The binder covers a largely helical surface of methylated-DNA-protein-cysteine methyltransferase, a DNA repair protein from Gammaproteobacteria. The surface combines aromatic and aliphatic side chains with two helical glycines, a proline-rich loop and several arginines. All structures described here, and all gains, losses and ties, are computed rather than measured.

Target sequence: MSNENASHSAIFFCVRLIPKGKVASYGQIAQLAGLPGRARLVGRVLGMSPTPLPWFRVLRSNGQLAFPEASETARRQSAHLEQEGVAVKKNRVVLKNFGWQPSLDELFLIEAELQSLNTG

Starting binder, a 75-residue minibinder: QMYLTLADAIDFFYFLAEEFLEEYGSEEAEEIVERFARRVKNVKSAEEIRALMRDFLAVVDEYEEEAAAAEEENQ

The two are predicted to dock like this:
Amino acid sequence: MSNENASHSAIFFCVRLIPKGKVASYGQIAQLAGLPGRARLVGRVLGMSPTPLPWFRVLRSNGQLAFPEASETARRQSAHLEQEGVAVKKNRVVLKNFGWQPSLDELFLIEAELQSLNTG
Amino acid sequence: QMYLTLADAIDFFYFLAEEFLEEYGSEEAEEIVERFARRVKNVKSAEEIRALMRDFLAVVDEYEEEAAAAEEENQ
């Protein structure tokens, strides 16, 4: 398995693990996936994904959606988030209220997956 | 089950292009983004945007490899 395939798989796993009603930043996903500093790679993987992902749960580290407020994508993202009970105000989510804080069980699952990808 | 629409994929392209320019700010990086932005305006399907995005990111990867090699050479 190439390093890029493993990195993409790690990102997919972390994004799919974000609970309904919670959000994570591109940088947080990168860190959880064992790719600190690779927030741009997370955006690449989400934008290229051939399979359904909860892409709408991922946003910037200050809680802003990555897309301009007037854009159709930002409106779709906001609609998905509000459907899950996540308030979006002026293209921003308050991370104190809705930021994903992985549980010990979730951190264990992520670490096990990273180990599997590195040894596989 | 959340698939990206064509408009979503185009917006992701612009997001990634902006991030690239923010990091590299060179005339060459601007030229790369402008070339692909012109192609994006003609995209009519999800298949076309995925192909465009793949091509764009391959050029970005090549640019980043060349930039990294240039820094090593200067040390």
């Amino acid at each position: 398995m190439s390093n890029e395939n493993a990195s993409h798989s790690a990102i997919f796993f972390c994004v799919r693990l974000i609970p309904k009603g919670k959000v994570a930043s591109y940088g947080q996903i990168a860190q959880l996936a064992g790719l600190p500093g690779r927030a741009r790679l997370v955006g690449r993987v989400l934008g290229m994904s051939p399979t359904p992902l909860p892409w709408f749960r991922v946003l910037r580290s200050n809680g802003q959606l990555a897309f301009p407020e007037a854009s159709e994508t930002a409106r779709r993202q906001s609609a998905h988030l509000e459907q899950e009970g996540v308030a979006v105000k002026k293209n921003r989510v308050v991370l104190k209220n809705f930021g994903w804080q992985p549980s010990l069980d979730e951190l264990f699952l992520i670490e096990a997956e990273l180990q599997s990808l590195n040894t596989g | 089950q959340m698939y990206l629409t064509l408009a979503d994929a185009i917006d992701f392209f612009y997001f990634l292009a902006e991030e690239f320019l923010e990091e590299y700010g060179s005339e060459e990086a601007e030229e790369i983004v402008e070339r692909f932005a012109r192609r994006v305006k003609n995209v009519k399907s999800a298949e076309e945007i995925r192909a465009l995005m793949r091509d764009f990111l391959a050029v970005v990867d090549e640019y980043e490899e060349e930039a990294a090699a240039a820094e090593e050479e200067n040390q």

The binder's N-terminal loop runs along target Pro52 and Leu53. Its first helix lays Phe12 and Phe15 on a patch that includes target Tyr26, Leu46 and Phe67, and its third helix meets target Arg44 and Met48. Acidic binder residues pair with target Arg40, Arg44, Arg60 and Arg76. Each trial mutates the running best, which is initially this design.

Trial 1 introduces Q1F at the binder's N terminus, where Gln1 has no steady contact with the target. The variant's predicted affinity sinks far below that of the running best. No reliable bound arrangement emerges, and the original contacts do not explain the loss.

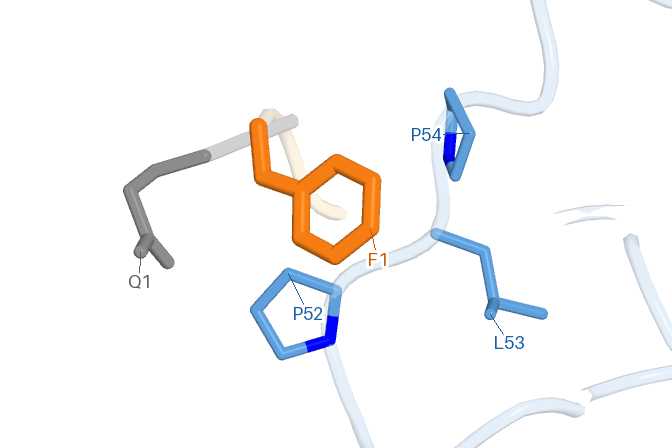
Q1F near target Pro52, Leu53 and Pro54, with the old side chain gray, the new one orange and target residues blue. The close-ups each come from a single predicted structure, whose polar contacts are dashed; the description keeps to bonds found in a majority of the models.

Trial 2 combines F15W and E64Y. Binder Phe15 rests against target Tyr26, Arg60 and Ala66, while Glu64, in the third helix, forms a salt bridge with target Arg40. The prediction places the pair far below the running best, with no dependable pose. The larger ring, the lost charge or both could be responsible.

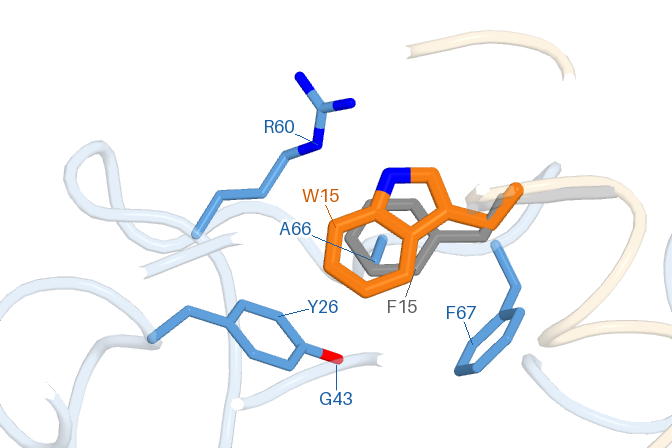
F15W among target Tyr26, Arg60 and Ala66.

Trial 3 makes D8Q in the first helix, where Asp8 touches and hydrogen-bonds to target Thr73 and pairs with target Arg76. Predicted affinity goes down, and the binder's placement becomes uncertain. Glutamine can still form hydrogen bonds, but it is longer and neutral, which suggests that this site prefers a short carboxylate.

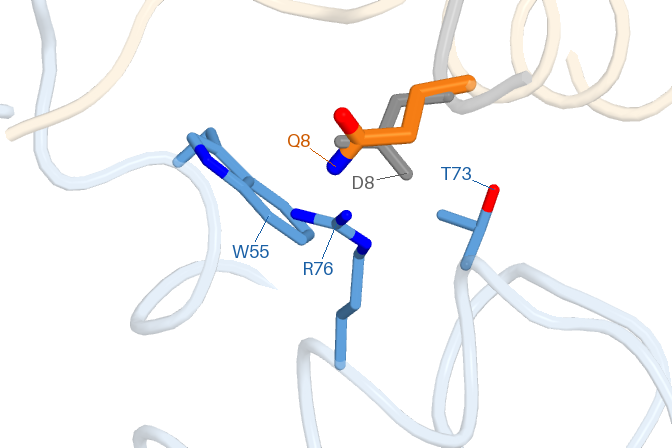
D8Q beside target Trp55, Thr73 and Arg76.

Trial 4 pairs M2L with E64Q. Binder Met2 lies against target Leu53 and Phe56 and shares a backbone hydrogen bond with Leu53, while Glu64 bridges to target Arg40. Relative to the running best, the mutations are predicted to disfavor complex formation. The new contacts are unresolved, so altered loop packing cannot be separated from removal of the charge.

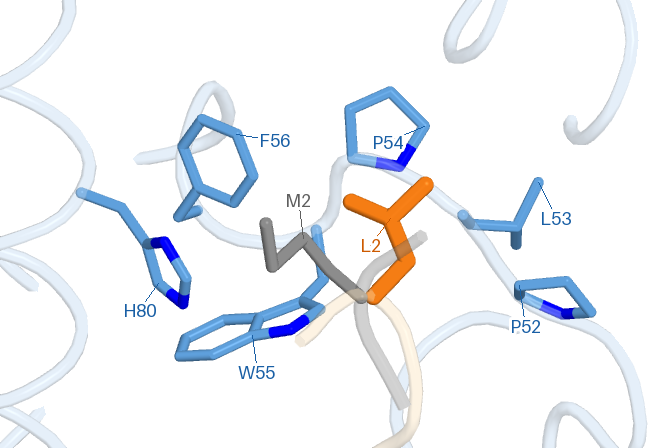
M2L near target Leu53, Pro54 and Phe56.

Trial 5 tests T5W together with E64Q. Thr5, in the binder's N-terminal loop, only grazes target Arg76, whereas Glu64 pairs with target Arg40. The computed verdict is much worse, and no clear pose is found. Both variants carrying E64Q fall, consistent with a useful salt bridge, although neither isolates it.

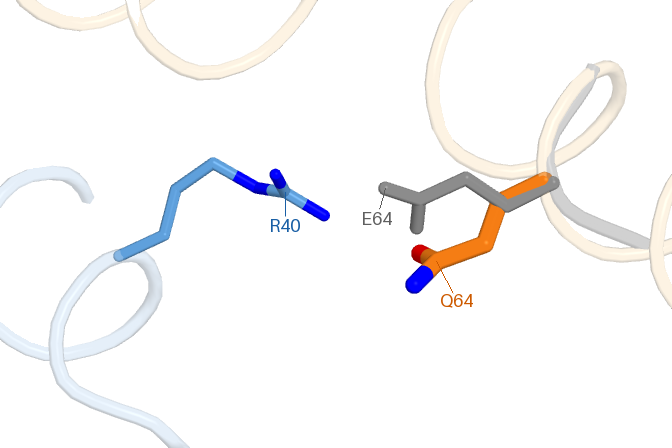
E64Q near target Arg40, with the variant laid onto the earlier design's pose.

Trial 6 introduces F15Y and E23K in the first helix. Phe15 contacts target Tyr26, Arg60 and Ala66, and Glu23 is another partner of target Arg40. With both mutations, the design is expected to become a much weaker binder. Its position on the target is uncertain. Lysine plausibly turns attraction to the arginine into repulsion, and the tyrosine hydroxyl may carry its own cost.

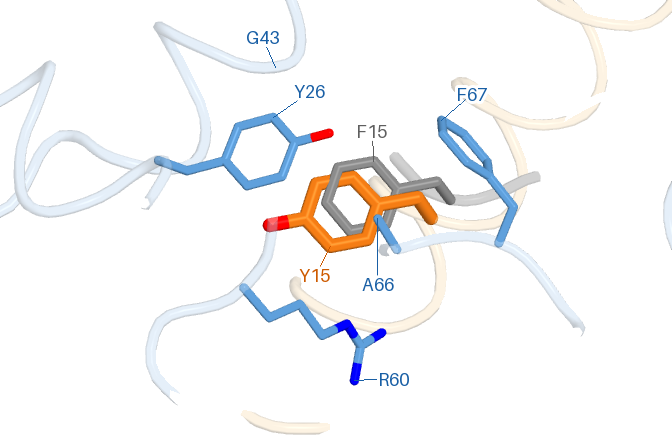
F15Y among target Tyr26, Arg60 and Ala66.

Trial 7 joins D8Q to E19D. Binder Asp8 engages target Thr73 and Arg76, and Glu19, further along the same helix, pairs with target Arg60. The variant's predicted affinity falls far below that of the running best, without a trustworthy pose. The drop exceeds that of D8Q alone, so shortening the acid at position 19 may add a penalty in this setting.

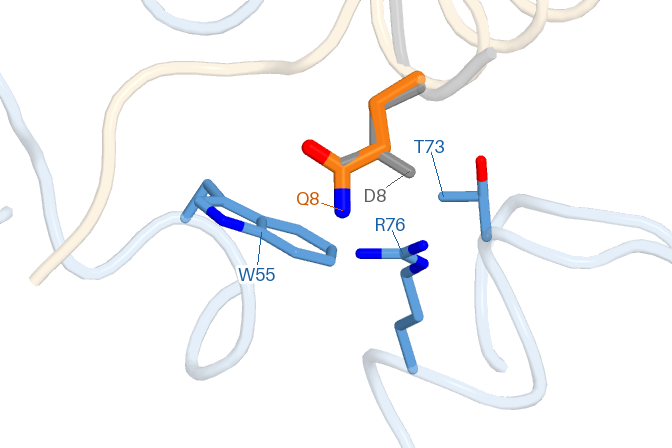
D8Q with target Trp55, Thr73 and Arg76.

Trial 8 makes M53I in the third helix, where Met53 leans on target Met48. The calculation puts the variant far below the running best and leaves its contacts undefined. Isoleucine branches close to the backbone and may lack the reach and flexibility that let methionine fit here.

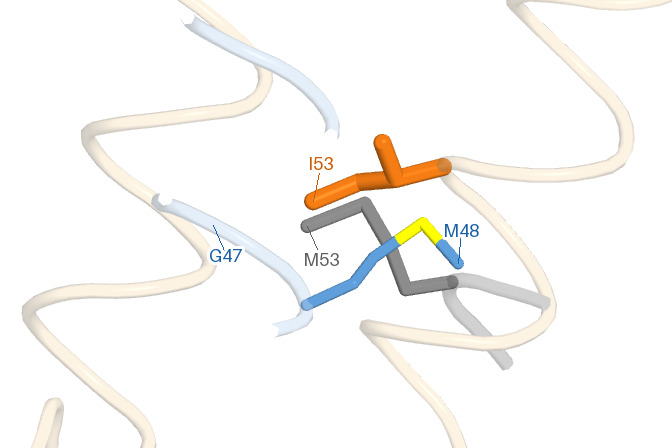
M53I opposite target Gly47 and Met48.

Trial 9 combines Y3V and E64W. Binder Tyr3 lies on target Pro52, and Glu64 pairs with target Arg40. Predicted affinity goes down sharply, and the starting design remains the running best. The variant cannot be placed reliably. Aromatic rings stack well on proline, so losing that ring may matter, as may exchanging a salt bridge for a bulky neutral group.

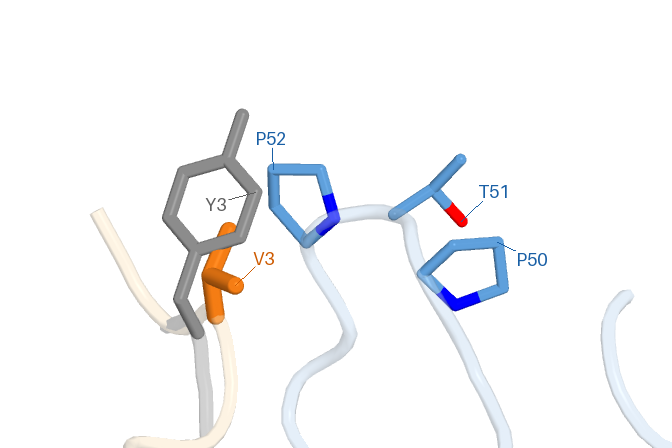
Y3V beside target Pro50, Thr51 and Pro52.

Trial 10 makes L57F in the third helix, where Leu57 rests against target Arg44. Relative to the running best, the mutation is predicted to favor complex formation strongly, and it is carried forward. Phe57 keeps the Arg44 contact and also reaches target Met48, while binder Met53 gains contact with target Gly47. The broad ring probably spans the arginine and methionine side chains, seating the third helix more fully.

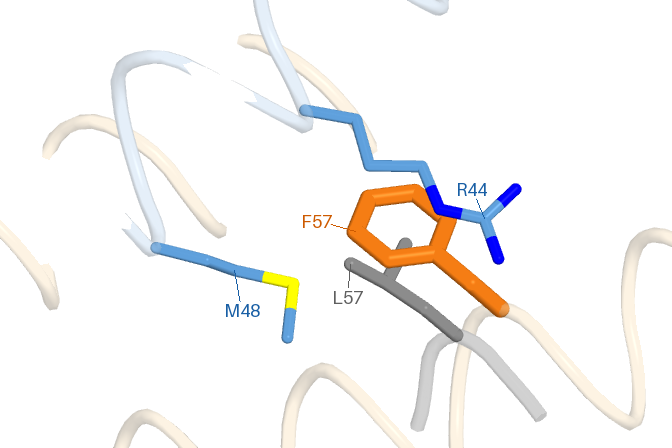
L57F with target Arg44 and Met48.

Trial 11 introduces F12M in the first helix. In the running best, Phe12 contacts target Tyr26, Leu46, Gly47 and Phe67. By prediction, the variant is much worse. Met12 touches only target Gly43 and Phe67. Elsewhere, binder Phe57 loses target Met48, and binder Glu19 no longer rests on target Arg40. A flexible chain apparently cannot fill the space of the flat ring, and the disturbance seems to spread.

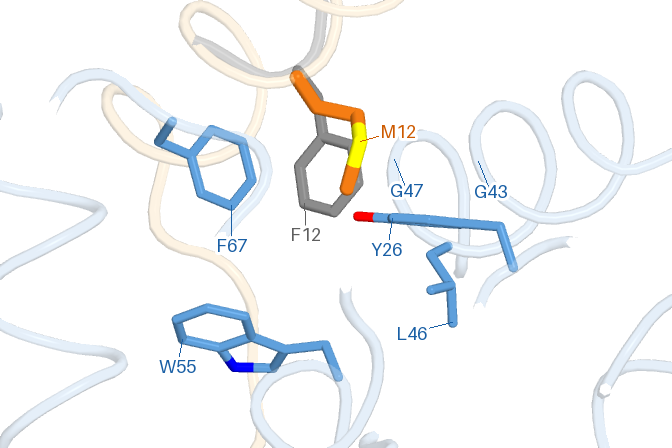
F12M among target Tyr26, Gly43, Leu46, Gly47 and Phe67.

Trial 12 makes V60A in the third helix, where Val60 just brushes target Arg40. With this mutation, the modelled binder is neither tighter nor weaker, and valine is retained. Ala60 has no steady target contact, which suggests that the position is peripheral.

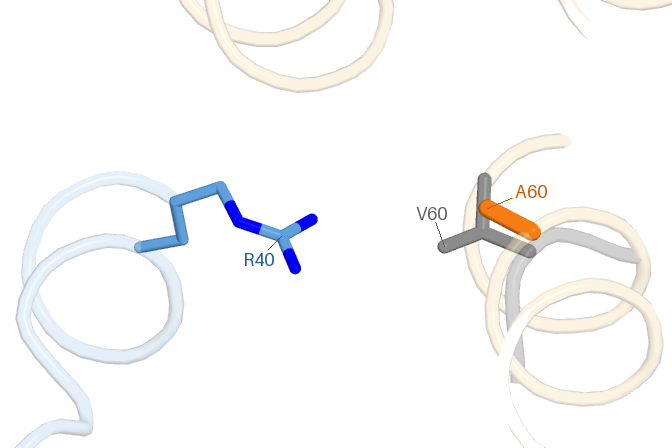
V60A near target Arg40.

Trial 13 pairs D8P with F12Y. Binder Asp8 engages target Thr73 and Arg76, and Phe12 sits against target Tyr26, Leu46, Gly47 and Phe67. The variant's expected affinity drops far below that of the running best, and no convincing pose remains. Proline removes the charge and may distort the helix, while tyrosine brings a hydroxyl into a mostly nonpolar site. Either could account for the result.

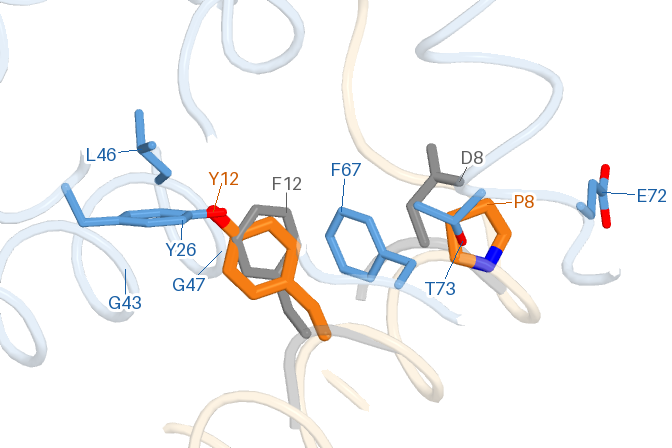
F12Y and D8P with target Tyr26, Leu46, Phe67 and Thr73.

Trial 14 tests E19D alone. Binder Glu19 now lies against target Arg40 and forms a salt bridge with target Arg60. The prediction places the variant about level with the running best, and it is not adopted. Asp19 stays against Arg40 and moves its salt bridge to that residue, so one ion pair probably compensates for the other.

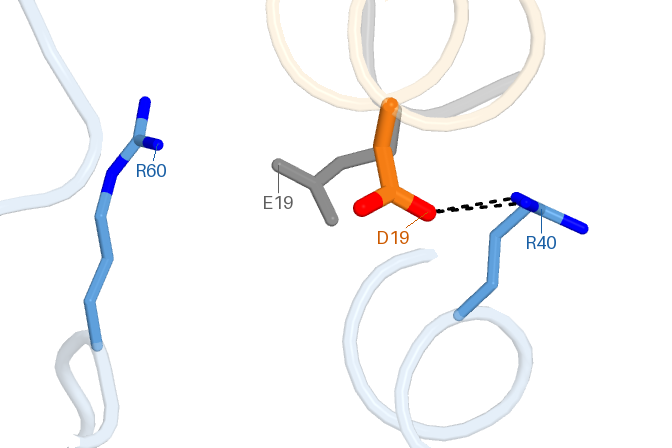
E19D with target Arg40 and Arg60.

Trial 15 combines F15L and E64K. Binder Phe15 contacts target Tyr26, Arg60 and Ala66, and Glu64 pairs with target Arg40. Predicted affinity goes down steeply. Leu15 touches target Ala66 and Phe67, while Lys64 sits near the like charge of target Arg44. Binder Phe12 also loses target Tyr26, and binder Glu19 loses its bridge to target Arg60. Reduced packing and charge repulsion may both contribute.

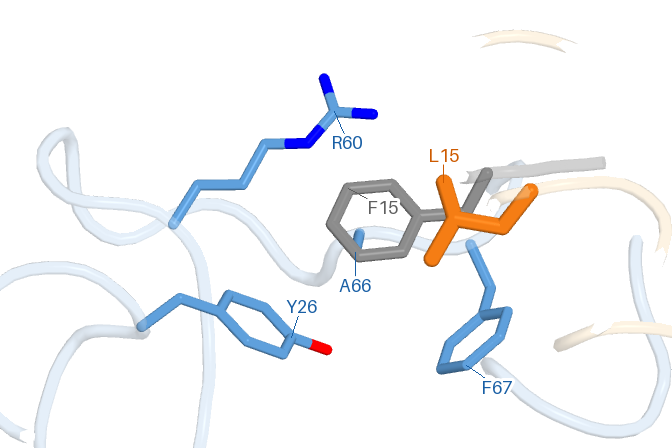
F15L among target Tyr26, Arg60, Ala66 and Phe67.

Trial 16 tests F15W alone, enlarging the binder ring that meets target Tyr26, Arg60 and Ala66. In the model, complex formation seems essentially unaffected, and phenylalanine stays. Trp15 keeps Tyr26 and Ala66 but exchanges Arg60 for target Gly43. Binder Leu16 gains target Arg44, while binder Phe12 and Glu19 lose their packing against target Tyr26 and Arg40, respectively. These shifts appear to cancel. The result casts suspicion on E64Y in trial 2, although that variant lacks Phe57.

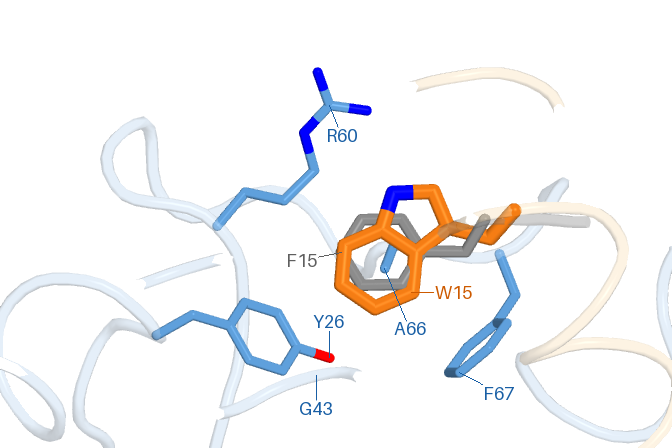
F15W with target Tyr26, Gly43, Arg60 and Ala66.

Trial 17 introduces A7T and L16S in the first helix. Ala7 grazes target Thr73, and Leu16 rests on target Gly43. The computed verdict is better, and both mutations join L57F in the running best. The new residues make only faint contacts, Thr7 with target Glu72 and Thr73, and Ser16 with target Gly43 and Arg44. Binder Phe12, however, gains target Trp55, and binder Glu18 replaces Glu19 as the partner of target Arg60. The benefit may come from a small resettling of the helix, and it cannot be assigned to either mutation alone.

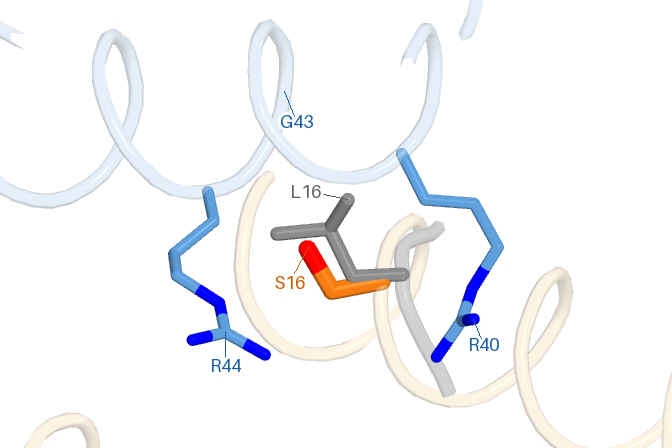
L16S opposite target Arg40, Gly43 and Arg44.

Trial 18 makes F57H, changing the binder ring that lies across target Arg44 and Met48. Once histidine is introduced, the design is predicted to become a weaker binder. His57 still touches Arg44 and adds a hydrogen bond to it, but no longer reaches Met48. The polar bond apparently does not repay the lost nonpolar contact.

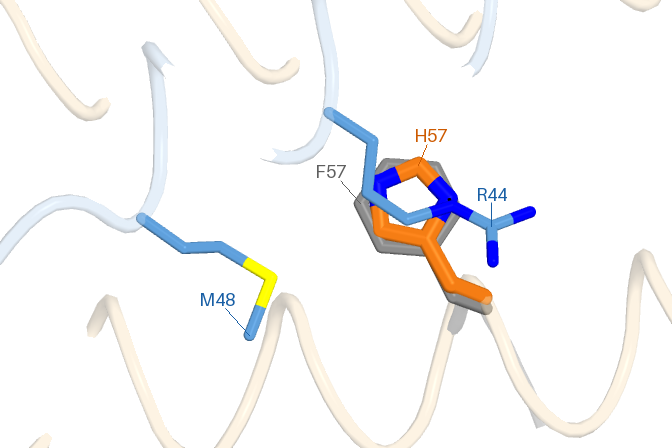
F57H with target Arg44 and Met48.

Trial 19 combines M2W and F57E. Binder Met2 now lies along target Pro52, Leu53 and Pro54, with backbone hydrogen bonds to Leu53 and Trp55, while Phe57 covers target Arg44 and Met48. The variant's predicted affinity sinks below that of the running best. Trp2 touches target Leu53, Pro54 and Phe56 and keeps the bond to Trp55, but loses the Pro52 contact and the bond to Leu53. Glu57 hydrogen-bonds to target His8 and contacts target Leu41 and Arg44, leaving Met48. Binder Met53 loses target Gly47, binder Ser16 and Glu23 settle against target Arg44 and Arg40, respectively, and the bridge to target Arg60 returns from Glu18 to Glu19. Poorer packing around Met48 would agree with trial 18, but the altered loop may also contribute.

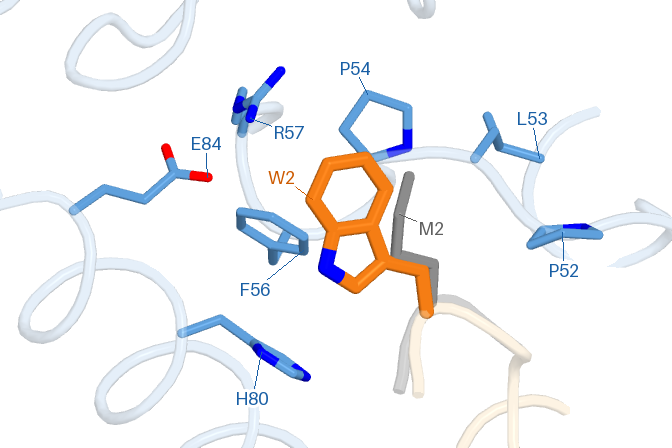
M2W near target Pro52, Leu53, Pro54 and Phe56.

The best design overall is that of trial 17, which carries A7T, L16S and L57F. It is predicted to bind far better than the starting design, and its interface is modelled with confidence.

Final sequence: QMYLTLTDAIDFFYFSAEEFLEEYGSEEAEEIVERFARRVKNVKSAEEIRALMRDFFAVVDEYEEEAAAAEEENQ

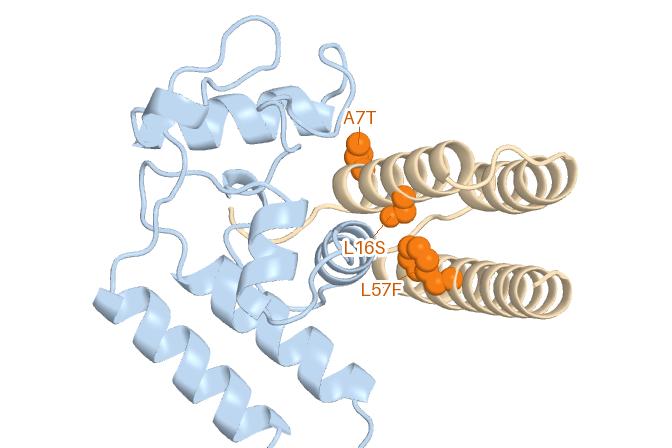
The whole final complex, with the target pale blue, the binder pale orange and the side chains that differ from the start as orange spheres.

For this target, the predictions favor an aromatic core bordered by acidic residues. Binder position 12 does best with phenylalanine against target Leu46, Gly47, Trp55 and Phe67. Position 57 favors a nonpolar ring that reaches both target Arg44 and Met48, supported by a flexible methionine at 53. Position 15 accepts phenylalanine or, with Phe57 present, tryptophan against target Tyr26 and Ala66. Threonine at 7 and serine at 16 are favored when introduced together, while position 60 tolerates alanine.

Around this core, the favored design pairs binder Asp8 with target Arg76, Glu18 with Arg60, Glu23 and Glu64 with Arg40, and Asp61 with Arg44. Position 19 accepts either acid once Phe57 is present. Binder Met2 and Tyr3 follow the target's proline-rich loop, although the evidence for them, as for Glu23 and Glu64, comes from combined mutations, and Asp61 is untested. The predictions argue against removing or reversing the charges that face the arginines, and against phenylalanine at position 1, methionine at 12, isoleucine at 53 or a polar residue at 57 that gives up target Met48.